Q: The target is a DUF427 domain-containing protein from Nitratireductor sp., and the binder is a 76-residue minibinder.

Target sequence: MFPETNPAPGFKMHPEHKVETRLYRGKVRVHADGTPVAETQYAVVVEETNHAPVYYIPFDDIDEQLLTPSNHVTRCPFKGKARYWNLKIGEHEIDNAVWAYETPYDEVLELAGLAAFFPNKVAVEVSDG

Starting design: PPLKELTEEEAEALVEEVRPRMEPLISNAVGAGPPDPREDRRALRYFSARYLRVYLERRGFSERSYRLAIRLLRRA

Structure prediction before any mutation:
Amino acid sequence: MFPETNPAPGFKMHPEHKVETRLYRGKVRVHADGTPVAETQYAVVVEETNHAPVYYIPFDDIDEQLLTPSNHVTRCPFKGKARYWNLKIGEHEIDNAVWAYETPYDEVLELAGLAAFFPNKVAVEVSDG
Amino acid sequence: PPLKELTEEEAEALVEEVRPRMEPLISNAVGAGPPDPREDRRALRYFSARYLRVYLERRGFSERSYRLAIRLLRRA
């Protein structure tokens, strides 16, 4: 048994804030400019207070050849530091289309190794399997 | 500093702690697809392995320790 080392600070100030993670039983596909970017049956749905649901996709199921690193970084008091990638489709580059919490806080450590896509920048298609 | 190594007993204990941490991800699953015990076990192992990777790396454990934990995870 190993002690916690990275607790989320946000719950102290906002104890009513909820972050729930669930496996999505179904298929999630991501296309950008008509090009397939990702497809998985192992998406995790994150439901968060005052947020629309977000689908996180394992990196194993993302076409990493289309990702280019971004210098953009944000911080969430509940999930941790988010790193970003751009998508490059031929000569077209879609800035900061993908994010991930590479070292998530202990409360959401299950997000490690998963990434999410902005649905206003790419097509995220969710189907009932 | 030198990387830490899990003993077999520590790895067994860690795997047993991780399983209940990941089980709600599967038991609270959403979507229209029916539960499939084989797919659920595969998903549980998949997410448990990812959890173990980050957990051990943040605490300075070796790759050997990760492989030991994964071997014990797969025995269940």
């Amino acid at each position: 048994m190993f002690p916690e080392t990275n607790p989320a600070p946000g719950f102290k100030m906002h104890p009513e804030h909820k972050v729930e993670t669930r496996l999505y039983r179904g298929k999630v596909r991501v296309h950008a400019d008509g090009t397939p970017v990702a497809e998985t049956q192992y998406a995790v749905v994150v439901e968060e207070t005052n947020h629309a649901p977000v689908y996180y996709i394992p990196f194993d199921d993302i076409d990493e050849q289309l990702l280019t690193p971004s210098n953009h970084v944000t911080r969430c008091p509940f999930k941790g530091k988010a790193r970003y990638w751009n998508l490059k489709i031929g000569e077209h580059e879609i800035d900061n289309a993908v994010w991930a919490y590479e070292t998530p806080y202990d409360e959401v450590l299950e997000l490690a190794g998963l990434a999410a896509f902005f649905p206003n920048k790419v097509a995220v298609e969710v189907s009932d399997g | 500093p030198p990387l830490k190594e899990l003993t077999e007993e520590e790895a067994e204990a860690l795997v047993e702690e991780v399983r209940p941490r990941m089980e709600p991800l599967i038991s609270n699953a959403v979507g229209a697809g029916p539960p499939d015990p084989r797919e659920d076990r595969r998903a549980l192992r998949y997410f448990s392995a990812r959890y173990l990777r980050v957990y051990l790396e943040r605490r300075g454990f070796s790759e050997r320790s990760y492989r030991l934990a994964i071997r014990l995870l797969r025995r269940a």

How does this design sit?

A: Every structure and outcome here is computed, not measured. Two helices and their connecting loop form most of the interface. Binder Leu25 and Val30 pair their backbones with the target's Leu23–Arg25 stretch, while binder Phe47 rests against target Leu23, Tyr42, Val44 and Leu114. Salt bridges surround this core. Each mutant is compared with the template, the best design so far.

Q: Binder Ile26, in the first helix, contacts target Leu23, and loop residue Gly33 grazes target Arg25. What does p.Ile26Glu + p.Gly33Ser do?

A: It ranks far lower, and no reliable binding mode emerges. A charge beside the hydrophobic Leu23 may be costly, though the two replacements cannot be separated.

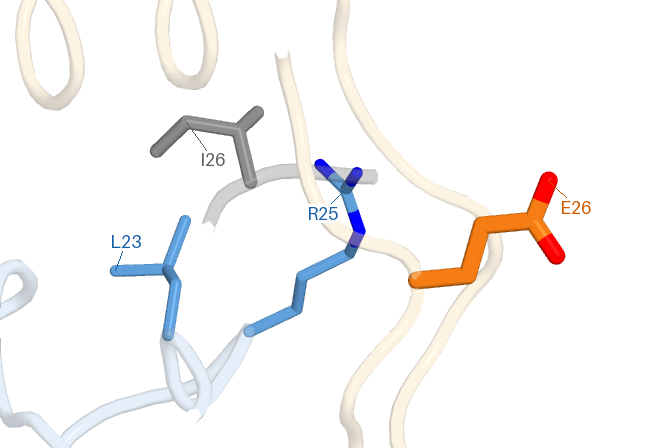
p.Ile26Glu overlaid on the template's pose near target Leu23 and Arg25, with the old side chain gray, the new one orange and target residues blue. Here and below, any dashes link polar atoms that lie close in one sampled model; the discussion ignores those that don't recur across predictions.

Q: And p.Glu17Ser + p.Ala32Tyr? Binder Glu17 brushes target Met1, and Ala32, in the loop, meets target Asp128.

A: The ranking is about level. Ser17 has no lasting contact, while Tyr32 reaches target Ser127 and Asp128 and pairs its backbone with Arg25. The added contacts bring no net gain.

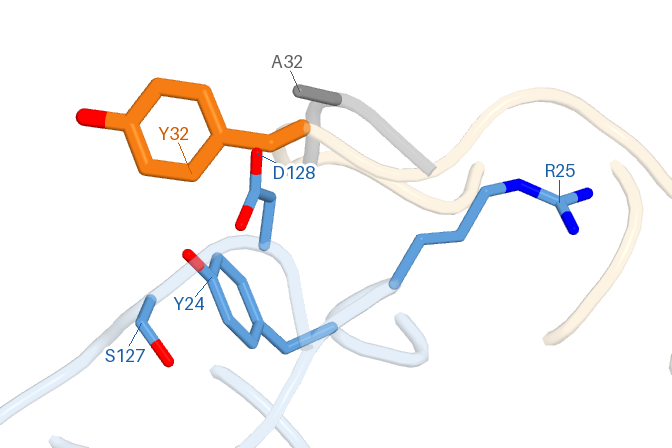
p.Ala32Tyr with target Tyr24, Arg25, Ser127 and Asp128.

Q: Binder Arg21 hydrogen-bonds to the backbone of target Asp106 and Glu107 and forms a salt bridge with Glu110. Glu39, in the second helix, has no stable contact. How does p.Arg21Leu + p.Glu39Leu fare?

A: This mutant ranks lower. Neither leucine engages the target. Losing arginine's bonds to that acidic patch is the likelier cause.

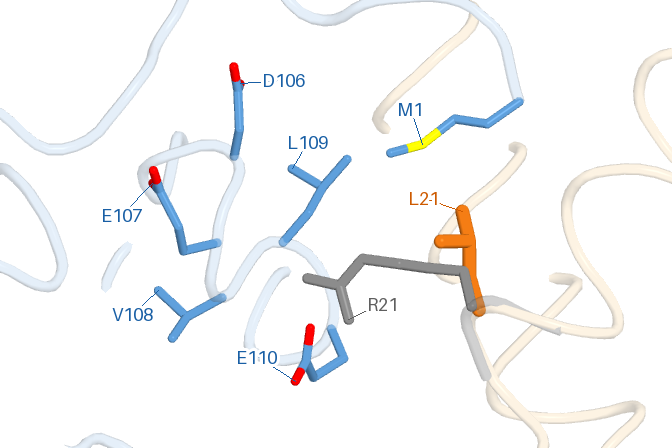
p.Arg21Leu beside the target's Asp106–Glu110 stretch.

Q: Besides its backbone pairing, binder Leu25 lies against target Thr21, Arg22 and Val44. What about p.Leu25Phe?

A: It ranks lower. The ring keeps those contacts and also presses on target Leu23, but binder Leu6 and Phe61 lose target Phe2. The extra bulk may shift the binder's seating.

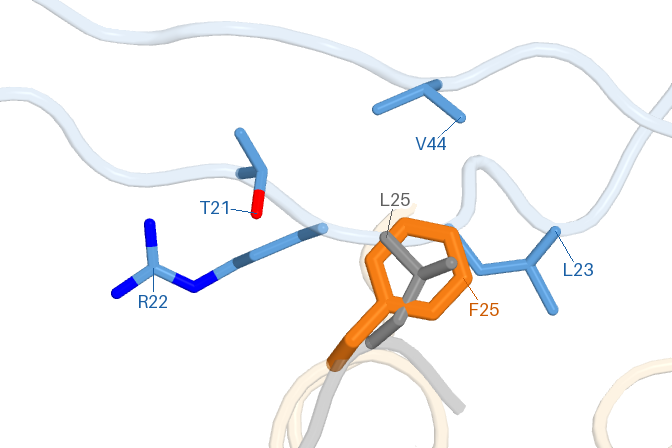
p.Leu25Phe among target Thr21, Arg22, Leu23 and Val44.

Q: In the second helix, binder Asp40 makes a salt bridge with target Arg25. What follows from p.Asp40Trp?

A: The design ranks lower. Tryptophan finds no consistent partner. Binder Glu39 takes over the salt bridge, but apparently does not make up for the aspartate.

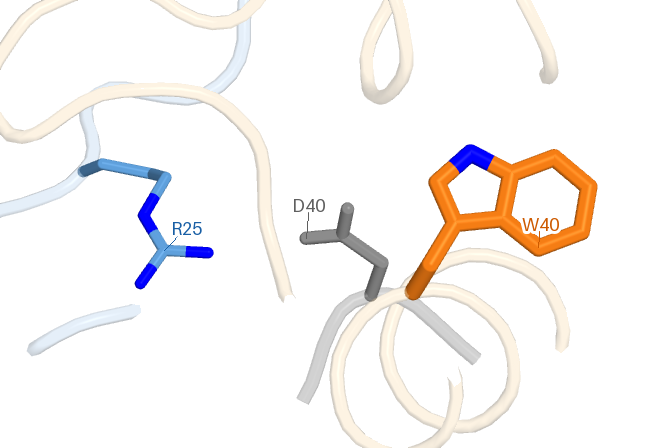
p.Asp40Trp near target Arg25.

Q: Binder Arg42 only skims target Tyr42. Does p.Arg42Val matter?

A: The ranking hardly moves. Valine skims the same ring, suggesting that this position contributes little.

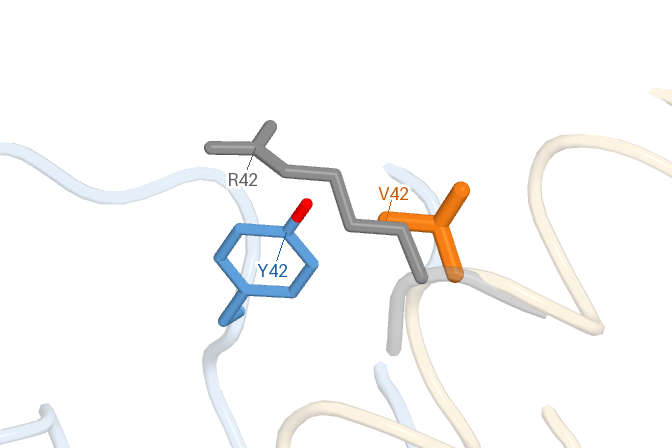
p.Arg42Val next to target Tyr42.

Q: Binder Leu25 and Phe47 both lean on target Val44 in the core. How about p.Leu25Arg + p.Phe47Val?

A: The pair ranks far lower, with no dependable placement on the target. Adding a charge while removing a large ring plausibly disrupts the core, though either could suffice.

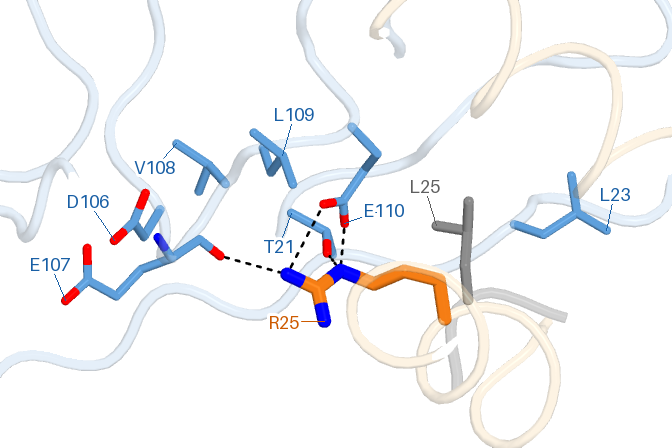
p.Leu25Arg with target Thr21, Leu23 and Asp106–Glu110.

Q: What does p.Ala32Gln do, where the binder's alanine meets target Asp128?

A: It ranks about the same. Glutamine keeps that contact, and binder Leu6 and Phe61 let go of target Phe2 without evident cost. So that loss alone probably does not explain the Phe25 result.

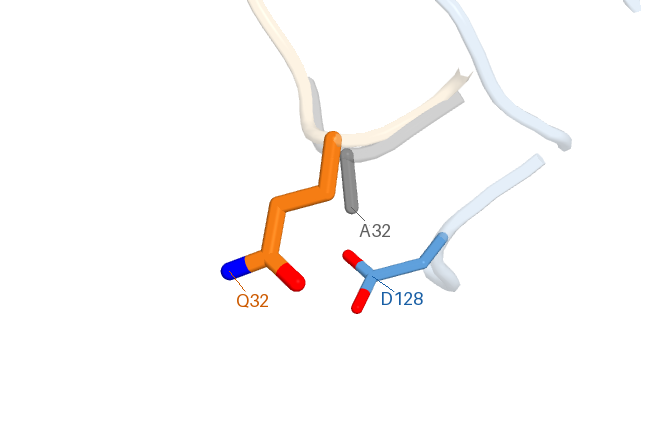
p.Ala32Gln beside target Asp128.

Q: On the second helix, binder Tyr46 touches target Pro58, and Tyr51 touches target Leu109. What happens with p.Tyr46Leu + p.Tyr51Glu?

A: It ranks far lower, and its pose is uncertain. Glutamate seems ill suited to a leucine surrounded by acidic residues, but its effect is not isolated.

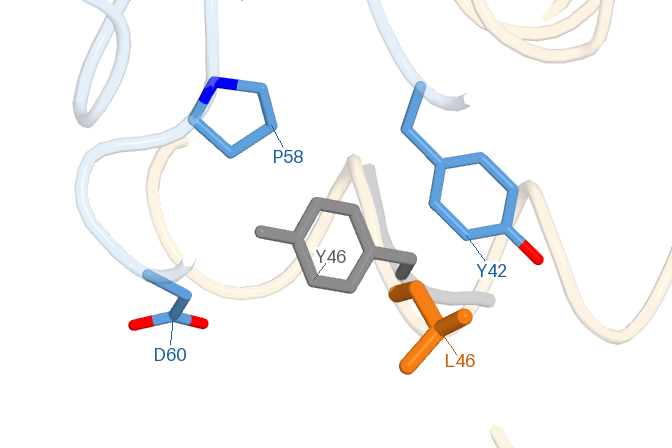
p.Tyr46Leu overlaid on the template's pose, with target Tyr42, Pro58 and Asp60.

Q: Binder Ala29, in the loop, contacts target Leu23 and Arg25. What of p.Ala29Gly + p.Tyr46Met, which also removes the ring beside target Pro58?

A: The ranking is essentially unchanged. Gly29 makes a backbone hydrogen bond to target Arg25, and Met46 settles against target Tyr42. Position 46 apparently need not be aromatic.

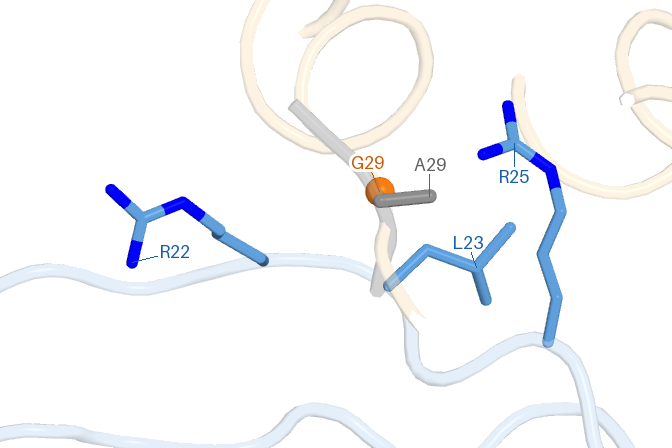
p.Ala29Gly with target Arg22, Leu23 and Arg25.

Q: And p.Arg21Gly, at the binder residue bonded to target Asp106, Glu107 and Glu110?

A: That ranks lower. Glycine makes none of those bonds and may also loosen the helix. Together with the leucine mutant, this suggests arginine's polar contacts matter.

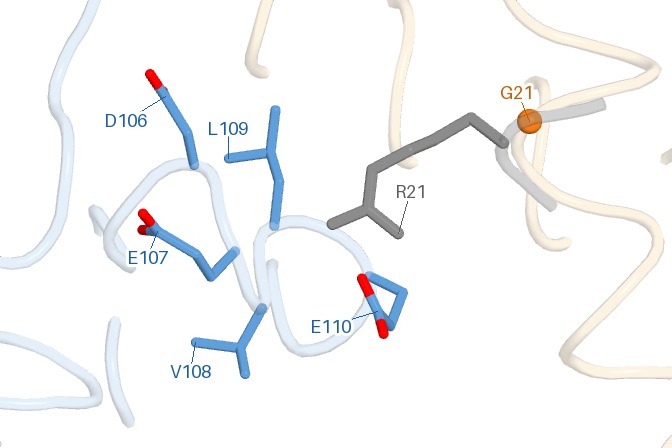
p.Arg21Gly beside target Asp106–Glu110.

Q: p.Arg21Lys + p.Val30Pro changes that arginine and the binder valine whose backbone pairs with target Leu23 and Arg25. How does it do?

A: It ranks far lower. Lys21 keeps the bonds to the target backbone but loses the Glu110 salt bridge. Pro30 touches target Arg22 and Val45 and still bonds to Arg25, but not to Leu23, consistent with proline having no amide hydrogen. Either loss may contribute.

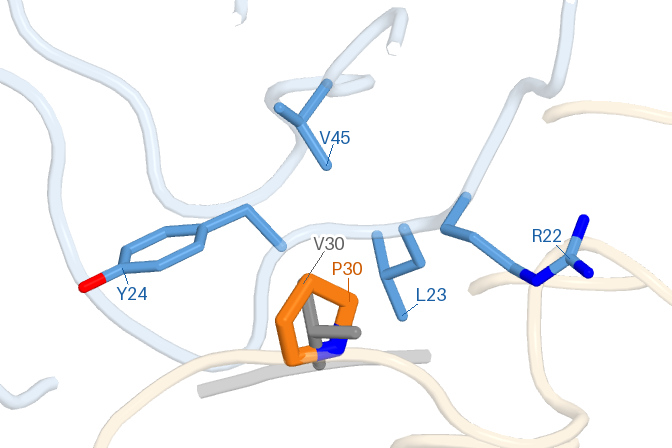
p.Val30Pro with target Arg22, Leu23, Tyr24 and Val45.

Q: Binder Tyr55, in the second helix, rests on target Phe2 and hydrogen-bonds to its backbone, while Ala32 meets target Asp128. What about p.Ala32Pro + p.Tyr55Leu?

A: This one ranks higher and becomes the template. Pro32 contacts target Tyr24 as well as Asp128, Leu55 lies against target Leu109, and binder Val30 gains target Val45. Proline may stiffen the loop and leucine may improve hydrophobic packing, but neither can be credited alone.

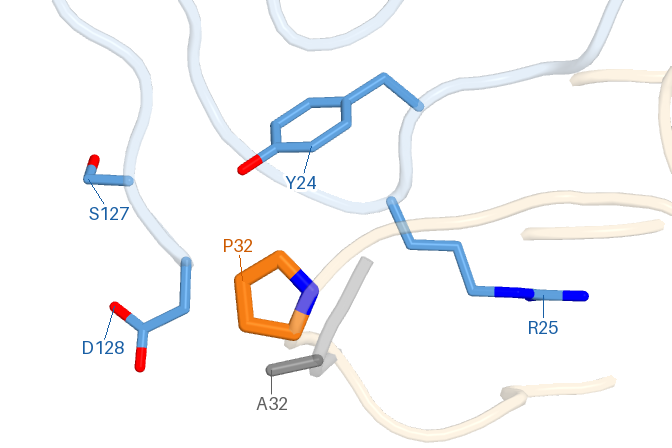
p.Ala32Pro with target Tyr24, Arg25, Ser127 and Asp128.

Q: Binder Asp36, in the loop, has only glancing contact with target Arg25. What does p.Asp36Tyr bring?

A: It ranks far lower. Tyrosine forms no persistent contact, and binder Val30 loses its backbone pairing with target Leu23 and Arg25. Aspartate may therefore hold the loop in shape, which would make it important despite touching so little.

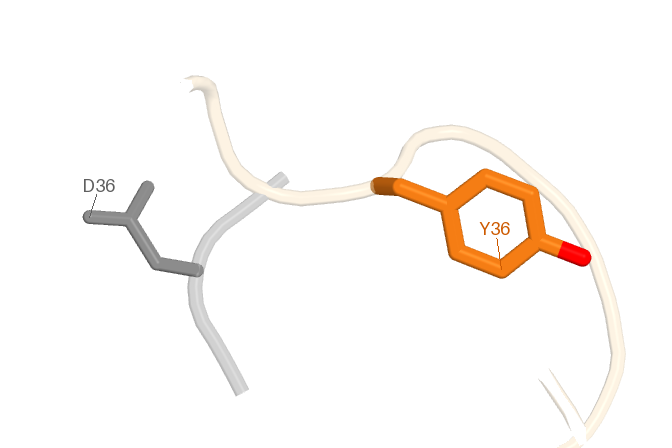
p.Asp36Tyr with the template overlaid on the mutant's pose, and no target residue close enough to be drawn.

Q: Binder Val54, in the second helix, sits against target Leu109. And p.Val54Ser?

A: It ranks level with the template. Serine only brushes target Leu109 and Ala112, so close packing here seems dispensable.

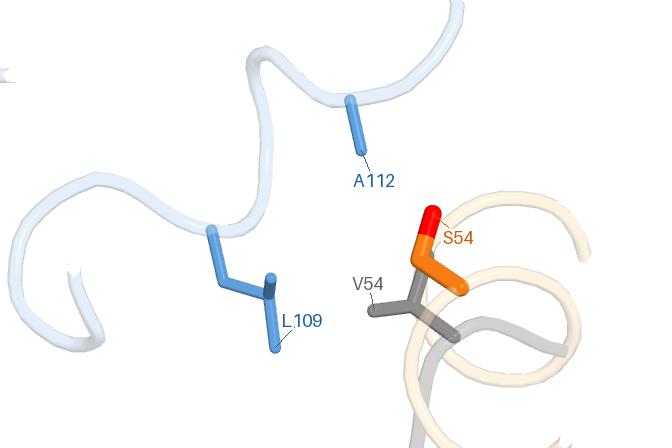
p.Val54Ser near target Leu109 and Ala112.

Q: Binder Tyr51 also touches target Leu109. How does p.Tyr51Val fare?

A: It ranks higher and is carried forward. Valine keeps the Leu109 contact. Elsewhere, binder Leu25 gains target Glu110, Phe47 gains target Leu114, and Tyr46 hydrogen-bonds to target Asp60, although a few other contacts lapse. A compact hydrophobic side chain may let the helices seat better, without the charge of the earlier glutamate.

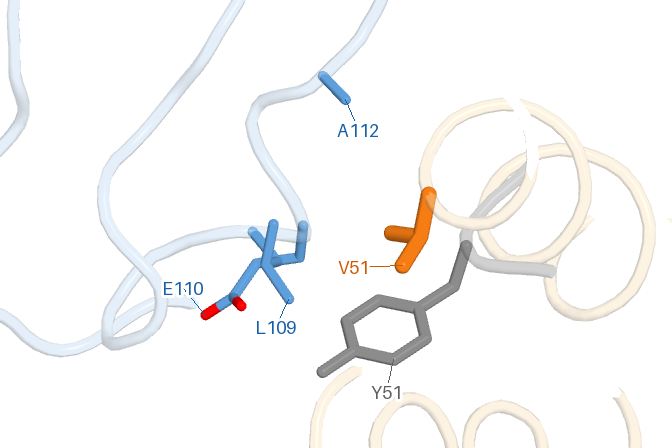
p.Tyr51Val with target Leu109, Glu110 and Ala112.

Q: In this template, binder Glu39 hydrogen-bonds to target Tyr42, and Arg59 holds target Glu4 through a salt bridge and a bond to its backbone. What about p.Glu39Leu + p.Arg59Tyr?

A: The mutant ranks lower. Leu39 lies against target Tyr42 and Tyr59 against target Phe2, while binder Arg21 loses its bonds to target Glu107 and Glu110. The new nonpolar contacts probably fail to repay the lost polar ones.

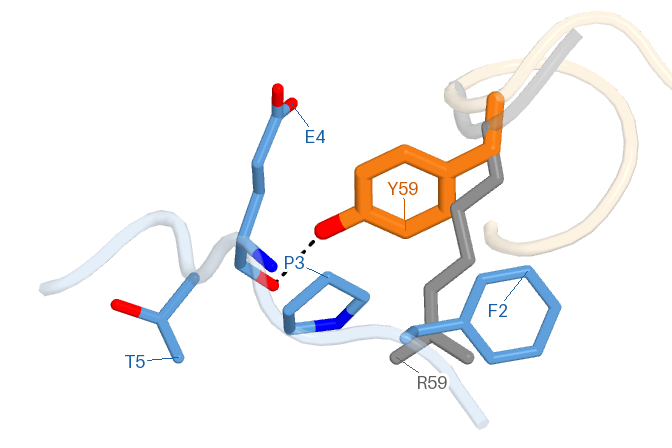
p.Arg59Tyr with target Phe2, Pro3, Glu4 and Thr5.

Q: Binder Leu25 now touches target Glu110 along with Thr21, Arg22 and Val44. What does p.Leu25Phe do in this setting?

A: Again it ranks lower. The ring adds target Leu23, but binder Phe47 loses that residue and Arg21 loses its bond to target Glu107. Both templates suggest that phenylalanine crowds a site that leucine fits.

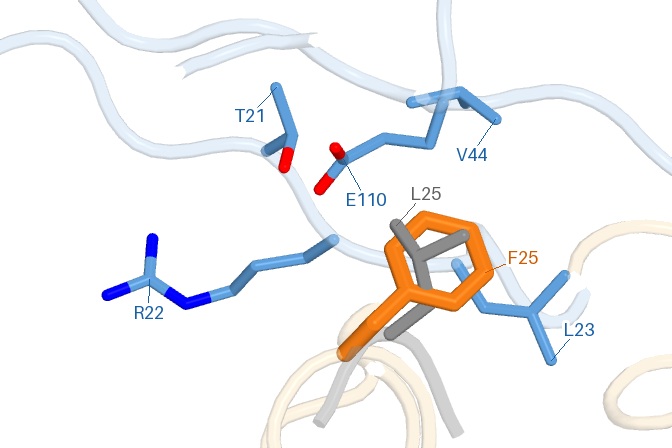
p.Leu25Phe among target Thr21, Arg22, Leu23, Val44 and Glu110.

Q: Binder Arg50, which starts out paired with target Asp60, now just rests on target Ala112. And p.Arg50Lys?

A: It ranks higher and becomes the template. Lysine restores the Asp60 salt bridge while touching target Ala112 and Gly113, and binder Tyr46 regains target Tyr42. The slimmer side chain seems better able to combine charge pairing with packing.

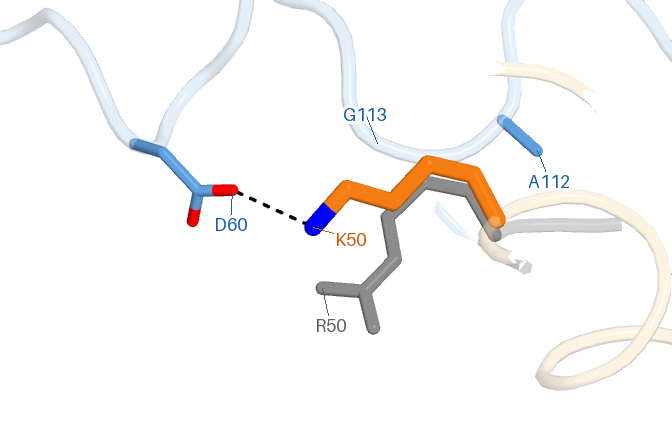
p.Arg50Lys with target Asp60, Ala112 and Gly113.

Q: Which design is best overall?

A: The one carrying p.Ala32Pro + p.Arg50Lys + p.Tyr51Val + p.Tyr55Leu. It ranks far higher than the start, and its interface is predicted with confidence.

Final design: PPLKELTEEEAEALVEEVRPRMEPLISNAVGPGPPDPREDRRALRYFSAKVLRVLLERRGFSERSYRLAIRLLRRA

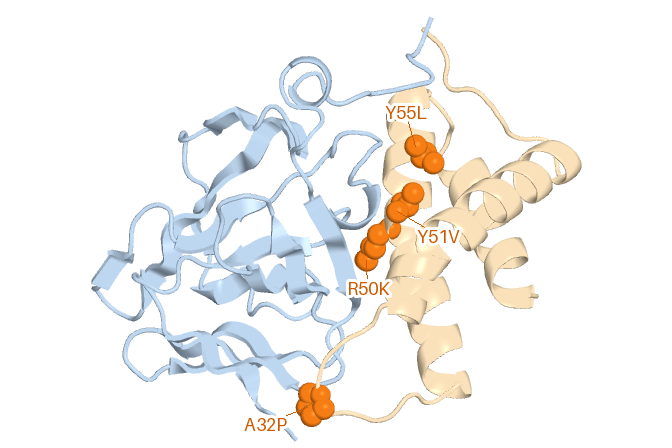
The whole final complex, with the target pale blue, the binder pale orange and the side chains that differ from the start as orange spheres.

Q: What does this target want from a binder?

A: The predictions favor a hydrophobic core of binder Leu25, Ile26 and Phe47 over target Leu23 and Val44, with leucine preferred to a ring at 25. They also favor backbone pairing from binder Leu25 and Val30 to the target's Leu23–Arg25 stretch, apparently supported by binder Asp36. Against target Leu109, they prefer valine to tyrosine at binder position 51, while Leu55 is supported only together with Pro32.

Around the core they favor complementary charges: binder Arg21 for target Glu110 and the neighboring backbone, Asp40 for target Arg25, Lys50 for target Asp60, and probably Arg59 for target Glu4. Binder positions 32, 42 and 54 look tolerant. The predictions argue against stripping those salt bridges or putting bulky rings at binder positions 25, 36 or 40. Less certainly, since these come from paired replacements, they disfavor proline at 30 and charges at 25, 26 or 51.